Varying an antibody Fv against an archaeal ferredoxin

A loop proline, set between a cysteine and a valine, is the landmark of this site on the target, a zinc-containing ferredoxin from Archaea. An antibody Fv modelled against it was changed one mutation at a time, and each variant was compared with the parent, meaning the best design so far. All structures and effects on binding were computed, not measured.

Target sequence: MGIDPDFAKKRQKVGTHAGHDVWGPVEPPTKLGIHGTRVAVDFDICIADGACIEVCPVSVYEWLETPGHPTSNKKADPVRENDCICCLACETACPVQAIKVSPP

Starting Fv: VH: EVQLVQSGAEVKKPGASVKVSCKASGYTFTTYQIHWVRQAPGQGLEWIGGIVTIVGMGVYRRKFQGRVTMTADTSTSTVYMELSSLRSEDTAVYYCARRHASRGLAVWGQGTLVTVSS VL: DVQVTQSPSSLSASVGDRVTITCRSSQSLLRERGYQYLSWYLHKPGKAPQLLIYEASKRASGVPDRFSGSGSGTDFTLTISSLQPEDFATYYCMQHRYLPYTFGQGTKVEIK

Co-folded model of the target and the binder:
């Protein structure tokens, strides 16, 4: 299954990273939670495919190293979620549906 | 081998439209965006816009908004740029280029000369 | 729009000279984890532009090591350590962090 589109209603905000929220639970290195709100990536689903990075015309994402995580050792971190233009290309491109874009 | 091959030169009158094609090969078409850059005689490079091929959405420089349309045909791996209401200052060489997130405009088409004259 | 300004607009140099071209952005292009959305291009008449440098300092595949890029944030430099006859061209920097993407006005390098 993909990212829960209602994650912000169900999960606790447990921190911030690069200016975006982190939604729990978080138990490094094996559970990293959901990163971002306006552009949210479920790091426990993300497999480091990289399509989201390439299709984004406003460069929302950067790679983050996540050594020891079971699905991949890096994640597409939505470091510039506030620049998103809501084109939904990244949702469409992600093969594991790890991404949810929410308008502000 | 990744290639972008553009359609041939065009001569147009003011007020007409031109549609330039850019056929991509050697890669998965929807993985990358295609952007368009032009150079008018004696001028520098000017970004016109780009198309997010996987969703077919164009993003355009404001000065071209309303006159330019970019489309993608995934079945032929081809992008089209249509510029309408042509003026003499639109005389330029038009390039398509594949955008990479880290590299910028890494792969370029050969260019298409569009001449607008009365 | 992010303005990108190159200096100089043109220069003349001899084979073997060290050439330096600067590019200044009206907004910082420095991002988390060192990504910089600044690239340098070479453009010769009758040919397509060619990527030389990406992420401010990384050489594209096949680019000779006499080309180097440096700088961070708003101030960037392209250096040609020993100018060769084939380096006669116009050089452009481009930012692709913000829409619209913007090029510098270009620097024409003429070989004496």
């Amino acid at each position: 299954m993909g990212i829960d589109p209602d994650f912000a209603k169900k999960r606790q905000k447990v921190g911030t990273h690069a200016g975006h929220d982190v939604w729990g639970p978080v138990e490094p290195p094996t559970k990293l939670g959901i990163h971002g709100t306006r552009v949210a990536v479920d790091f426990d689903i993300c497999i480091a495919d990289g399509a989201c990075i390439e299709v984004c015309p406003v460069s929302v994402y950067e790679w983050l190293e996540t050594p020891g995580h079971p699905t991949s050792n890096k994640k597409a971190d939505p470091v510039r979620e506030n620049d998103c233009i809501c084109c939904l290309a990244c949702e469409t491109a992600c093969p594991v549906q790890a991404i949810k874009v929410s308008p502000p | 081998e990744v290639q972008l091959v553009q359609s041939g030169a065009e001569v147009k009158k003011p007020g007409a439209s031109v549609k330039v094609s850019c056929k991509a090969s050697g890669y998965t078409f929807t993985t990358y965006q295609i952007h368009w850059v032009r150079q008018a005689p004696g001028q520098g490079l000017e970004w016109i816009g780009g198309i997010v091929t996987i969703v077919g959405m164009g993003v355009y420089r404001r000065k071209f908004q309303g006159r330019v349309t970019m489309t993608a045909d995934t079945s032929t791996s081809t992008v089209y740029m249509e510029l309408s209401s042509l003026r003499s200052e639109d005389t330029a060489v038009y390039y398509c280029a594949r955008r990479h997130a880290s590299r910028g405009l890494a792969v370029w088409g050969q260019g298409t000369l569009v001449t607008v004259s009365s | 729009d992010v303005q990108v300004t190159q200096s100089p607009s043109s220069l003349s140099a001899s084979v073997g000279d060290r050439v330096t071209i600067t590019c200044r952005s009206s907004q910082s292009l420095l991002r988390e984890r060192g990504y910089q959305y600044l690239s340098w291009y070479l453009h010769k008449p009758g040919k397509a532009p060619q990527l030389l440098i990406y992420e401010a300092s990384k050489r594209a595949s096949g680019v000779p090591d006499r080309f180097s890029g440096s700088g961070s944030g708003t101030d960037f430099t392209l250096t040609i350590s020993s100018l060769q006859p084939e380096d006669f061209a116009t050089y452009y920097c481009m930012q692709h962090r913000y829409l619209p993407y913007t090029f510098g006005q270009g620097t024409k390098v003429e070989i004496k």

HC and LC mark residues of the antibody's heavy and light chains. Numbering is sequential along each chain and follows no antibody scheme. In the starting model, the HC loops lay over target residues I53 to S59, which include the proline, P57, and over a mostly nonpolar patch from I85 to A93. CDR-L1 faced a more charged area around target E62, D77 and R80.

The first step was LC E32N in CDR-L1, where the glutamate only grazed target A18. The variant ranked about level with the parent and was not kept. The asparagine rested against target E62 and made a backbone hydrogen bond with it. Apparently the negative charge at this position mattered little either way.

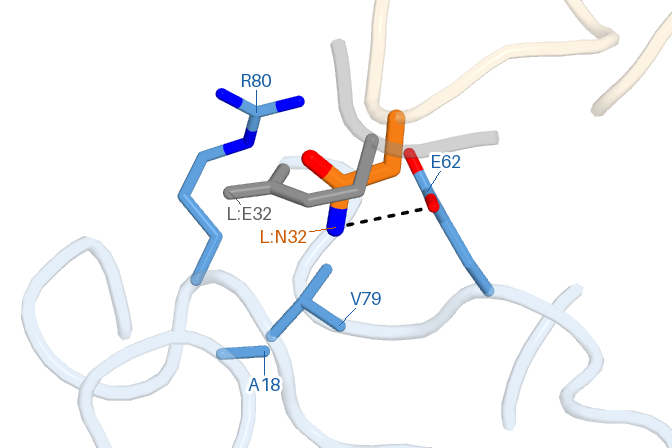
LC E32N, with the old side chain in gray, the new one in orange, and target A18, E62, V79 and R80 in blue. Here and below, any dashes link polar atoms that lie close in one sampled model; some don't hold up in repeat predictions, and the text doesn't count them.

HC R99S shortened a CDR-H3 arginine that hydrogen-bonded to target S59 and to the backbone of target C56. This mutation was expected to reduce affinity sharply, and the arginine stayed. The variant could not be placed reliably on the target. Serine probably lacked the reach to donate hydrogen bonds to that loop.

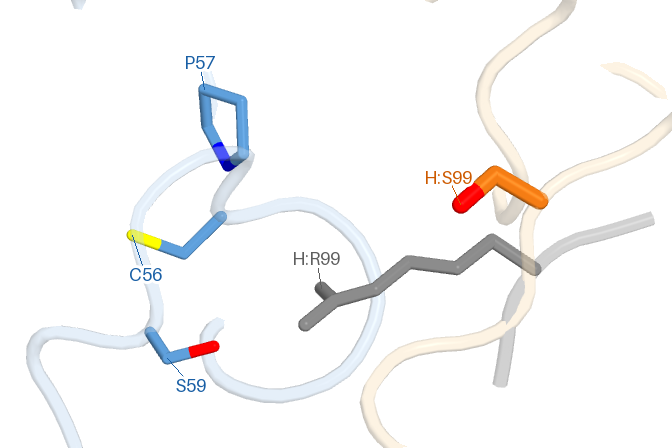
HC R99S beside target C56, P57 and S59.

In CDR-H1, HC Q33L replaced a glutamine that hydrogen-bonded to the backbone of target E54, V55 and C56 and leaned on V55 and P57. The ranking hardly moved, so the parent stood. Leucine kept the contacts with target V55 and P57 but could not form the hydrogen bonds, while HC I54 lost touch with target V55 and LC R33 with target L64. Burying a nonpolar side chain may have offset these losses, though the contacts alone did not explain the tie.

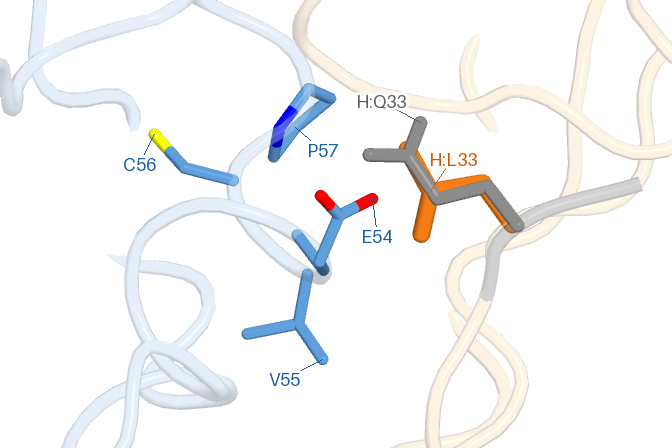
HC Q33L with target E54, V55, C56 and P57.

HC V52W put tryptophan in place of a CDR-H2 valine that sat against target P57. It ranked far worse and was dropped. No dependable model of the complex emerged, but a likely cause was that the indole ring did not fit a space suited to valine.

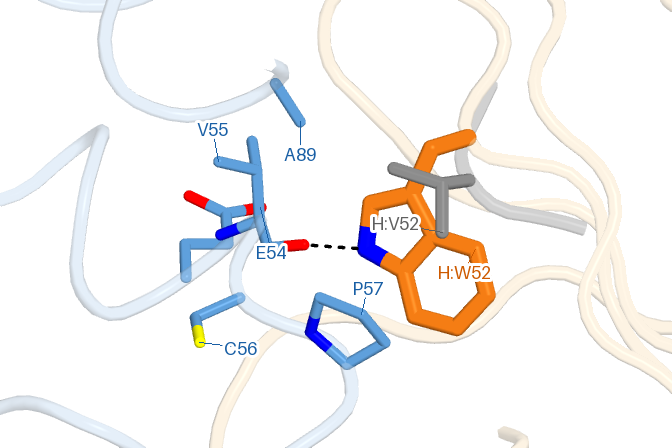
HC V52W among target E54, V55, C56, P57 and A89.

Next came HC A101G in CDR-H3. The alanine touched target I53 and E54 and shared a backbone hydrogen bond with E54. A large loss of affinity was predicted, and alanine was retained. The variant's binding geometry was uncertain. Glycine removes a methyl group and frees the backbone, so the mutation may have cost both a snug contact and the shape of the loop.

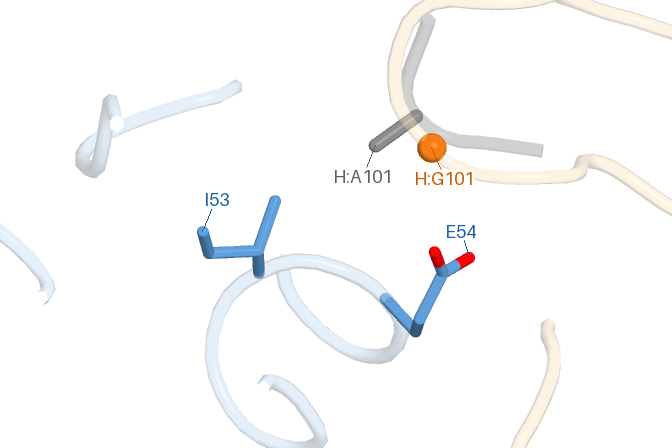
HC A101G next to target I53 and E54.

One position along, HC S102F changed a serine that had no consistent contact with the target. The variant ranked better and became the parent. The phenylalanine lay against target I53 and W63, and elsewhere LC R31 lost its contact with the similarly charged target R80. The gain plausibly came from covering aliphatic and aromatic surface that serine had left unused, perhaps helped by less repulsion.

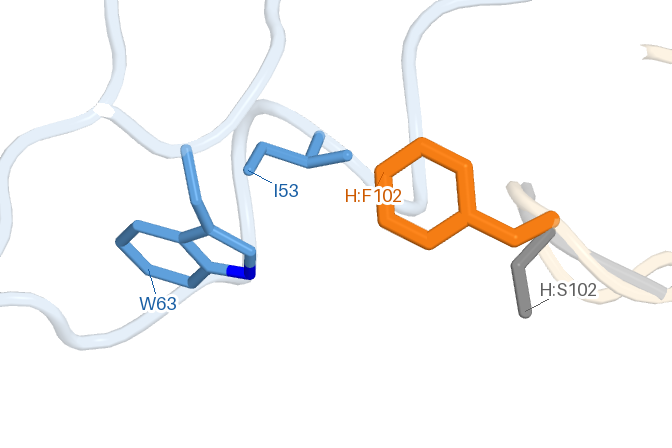
HC S102F with target I53 and W63.

On this parent, HC V52I added a carbon to the valine, which now touched target V55 as well as P57. Predicted affinity was essentially unchanged, and valine remained. Isoleucine contacted target P57 and C87, while HC M57 lost target I85. LC R31 returned to the like charge of target R80, which LC Y37 also pressed against. The position seemed to accept a slightly larger aliphatic group without profiting from it.

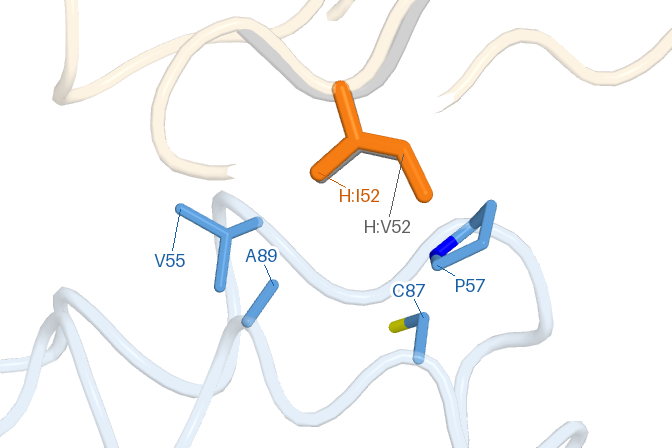
HC V52I near target V55, P57, C87 and A89.

HC V55Y altered another CDR-H2 valine, this one resting on A89 in a target helix. The result ranked far below the parent and was discarded. With no trustworthy placement for the variant, the reason could only be inferred: a tyrosine ring may have been too large to lie so close to the helix.

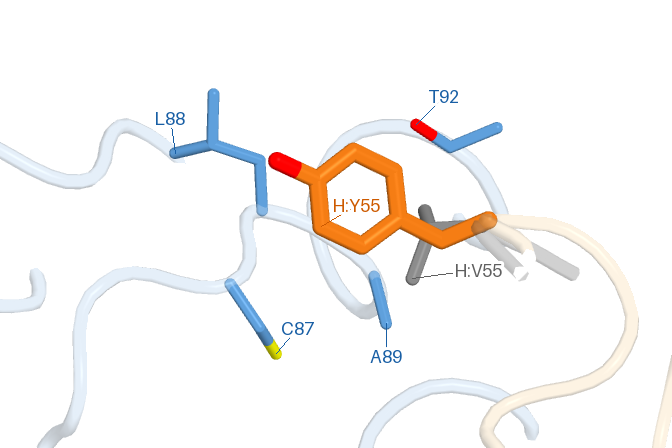
HC V55Y, overlaid on the parent's pose, with target C87, L88, A89 and T92.

Back in CDR-L1, LC R31N exchanged an arginine that lay against target E62 for a shorter, neutral amide. It was expected to reduce affinity and was not adopted. The asparagine still touched target E62 and even hydrogen-bonded to it, so the contacts did not account for the decline. In general, a new hydrogen bond need not repay the cost of stripping water from its partners.

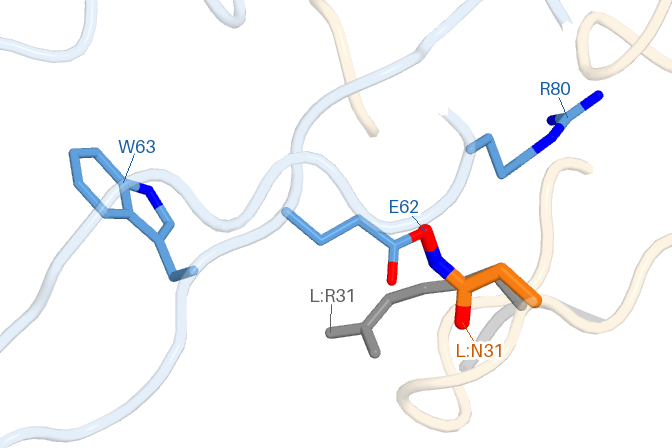
LC R31N beside target E62, W63 and R80.

HC V52D placed an acid where valine met target V55 and P57. The ranking fell steeply, leaving the parent in place. The complex could not be modelled with confidence. Aspartate is close to valine in size, so the likely trouble was a charge buried against nonpolar side chains.

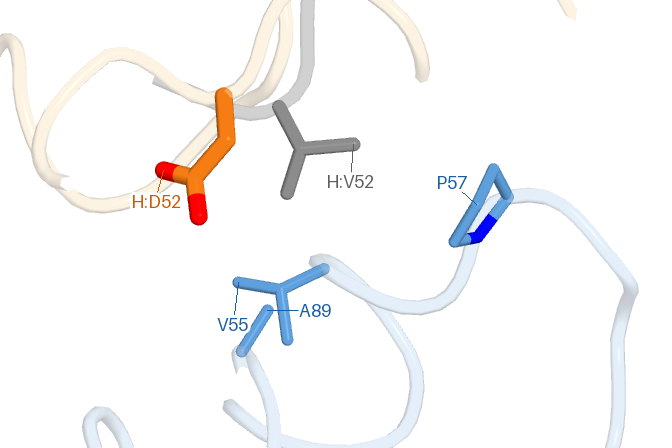
HC V52D, superimposed on the parent's pose, with target V55, P57 and A89.

HC G58A added a methyl group to a CDR-H2 glycine with no lasting target contact. The two designs ranked about the same, and glycine was kept. Alanine made no steady contact either, although LC R31 again approached target R80 and LC R33 slipped off target L64. The position was probably too far from the target for so small a change to matter.

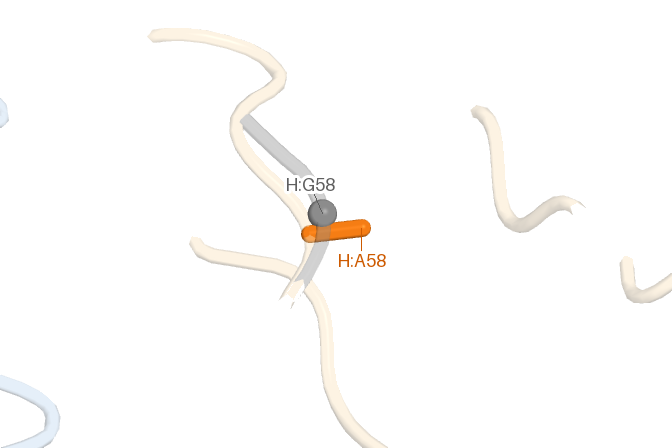
HC G58A, with no target residue close enough to be drawn.

The following step tried HC V52W again, now alongside HC F102 and with the valine touching target V55 and P57. Once more a large drop in affinity was predicted, and the mutation was rejected. No reliable bound arrangement was found. Taken together, the variants at this position suggested a small nonpolar pocket, with room for valine or isoleucine but little tolerance of a big ring or an acid.

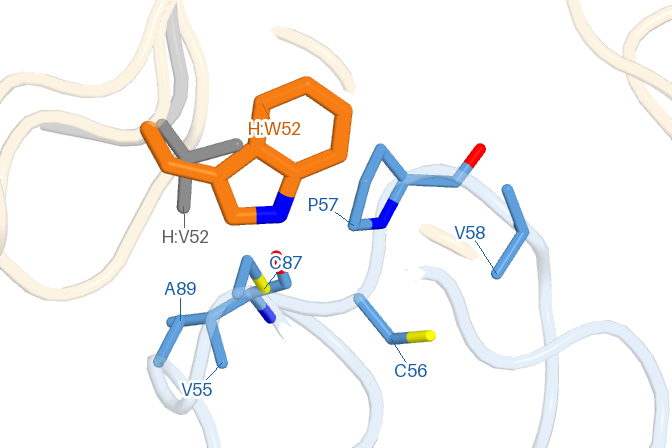
HC V52W, laid onto the parent's pose, among target V55, C56, P57, V58, C87 and A89.

HC V55W substituted tryptophan for the valine on target A89. This variant ranked far worse and was set aside. Its position on the target was unresolved, as with tyrosine, which supported the idea that large rings were crowded out beside the helix.

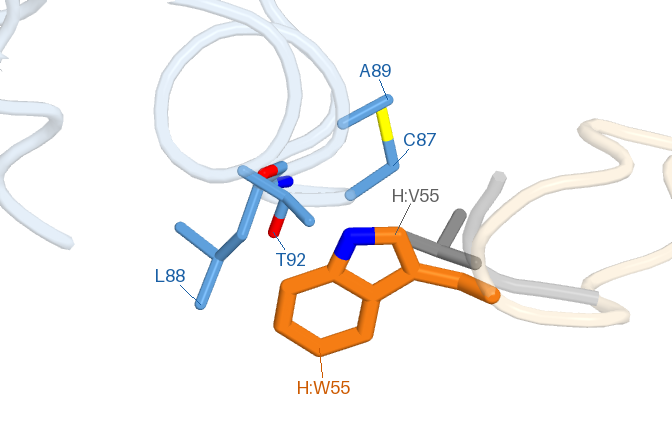
HC V55W, placed on the parent's pose, with target C87, L88, A89 and T92.

LC E32Y revisited the CDR-L1 glutamate, which in this parent touched target V79 and had a backbone hydrogen bond with target E62. No real change in affinity was expected, so glutamate stayed. Tyrosine lay against target A18 and V79 but lacked the hydrogen bond. Since an amide and an aromatic ring had each tied with the acid, this side chain appeared to contribute little.

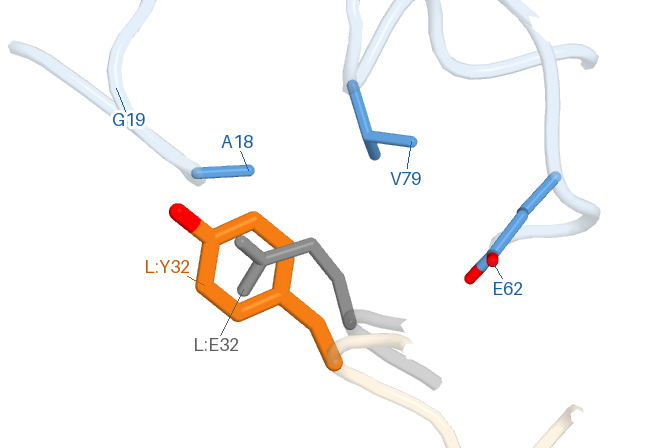
LC E32Y near target A18, G19, E62 and V79.

LC R33Y replaced an arginine that formed a salt bridge with target D77, hydrogen-bonded to H17, made a backbone hydrogen bond with E62, and touched E62 and L64. The mutation was expected to enhance affinity and was carried forward. Tyrosine preserved the bonds to target H17 and E62, hydrogen-bonded to D77, and fitted against L64, D77 and V79. Elsewhere, HC R99 traded its bond to target S59 for one to the backbone of target E54, HC Q33 stopped leaning on target V55, and LC L99 left target V58. A rigid ring with a polar tip may have suited this mixed surface better than a flexible, charged chain.

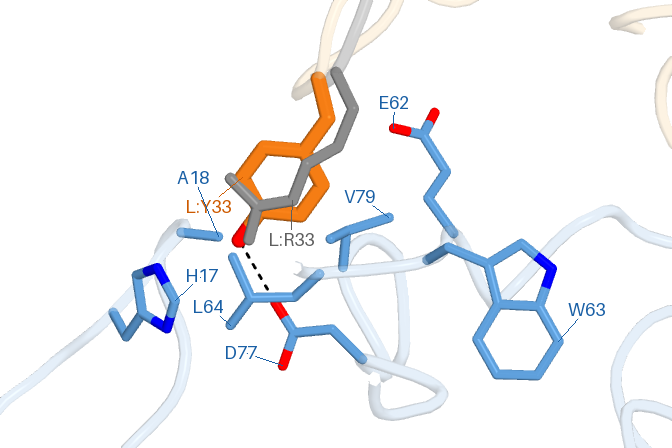
LC R33Y surrounded by target H17, A18, E62, W63, L64, D77 and V79.

LC R31G then removed the side chain of the arginine lying against target E62. The variant ranked better and took over as parent. Glycine only brushed target E62 and R80, so no new contact explained the gain. Losing a positive charge near target R80 was unlikely to be the whole reason, because asparagine had done that too and ranked worse. Glycine may have given the loop room or freedom to settle, although the two mutations were tested on different parents, and only glycine alongside LC Y33.

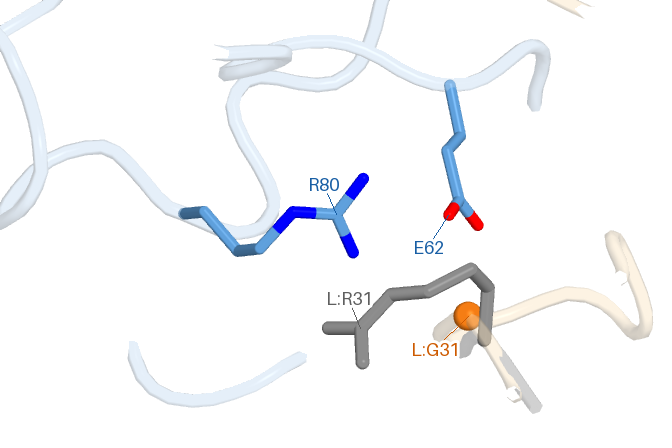
LC R31G with target E62 and R80.

The best design overall combined HC S102F with LC R31G/R33Y. It ranked far better than the start, and its interface was predicted with confidence.

Final Fv: VH: EVQLVQSGAEVKKPGASVKVSCKASGYTFTTYQIHWVRQAPGQGLEWIGGIVTIVGMGVYRRKFQGRVTMTADTSTSTVYMELSSLRSEDTAVYYCARRHAFRGLAVWGQGTLVTVSS VL: DVQVTQSPSSLSASVGDRVTITCRSSQSLLGEYGYQYLSWYLHKPGKAPQLLIYEASKRASGVPDRFSGSGSGTDFTLTISSLQPEDFATYYCMQHRYLPYTFGQGTKVEIK

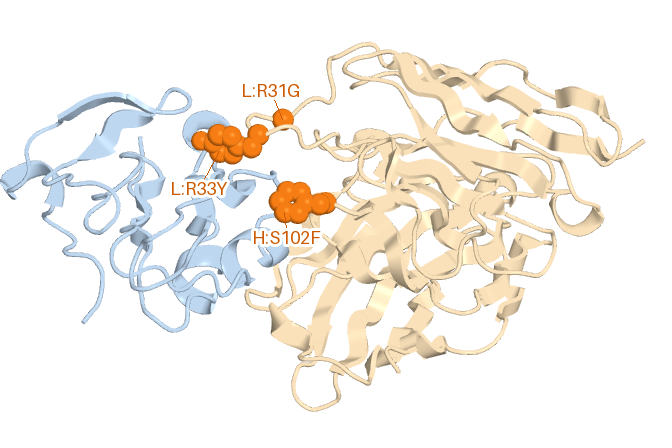
The whole final complex, with the target in pale blue, the Fv in pale orange and the side chains that differ from the start as orange spheres.

Against this target, the predictions favored a close-fitting HC core. That meant the long hydrogen-bond donor HC R99 reaching the target backbone at E54 and C56, the methyl of HC A101 against target I53 and E54, and compact aliphatic residues at HC 52 and 55 facing target P57 and A89. HC I54 and M57 covered the adjoining nonpolar patch but were never varied. Beyond that core, the predictions favored phenylalanine at HC 102 against target I53 and W63, tyrosine at LC 33 bonding to target H17 and D77 while covering L64 and V79, and, with that tyrosine present, glycine at LC 31.

HC 33, HC 58 and LC 32 tolerated the substitutions tried without gaining from them. The changes to avoid, by the same predictions, were large rings at HC 52 or 55, an acid at HC 52, serine at HC 99, glycine at HC 101 and, less severely, asparagine at LC 31.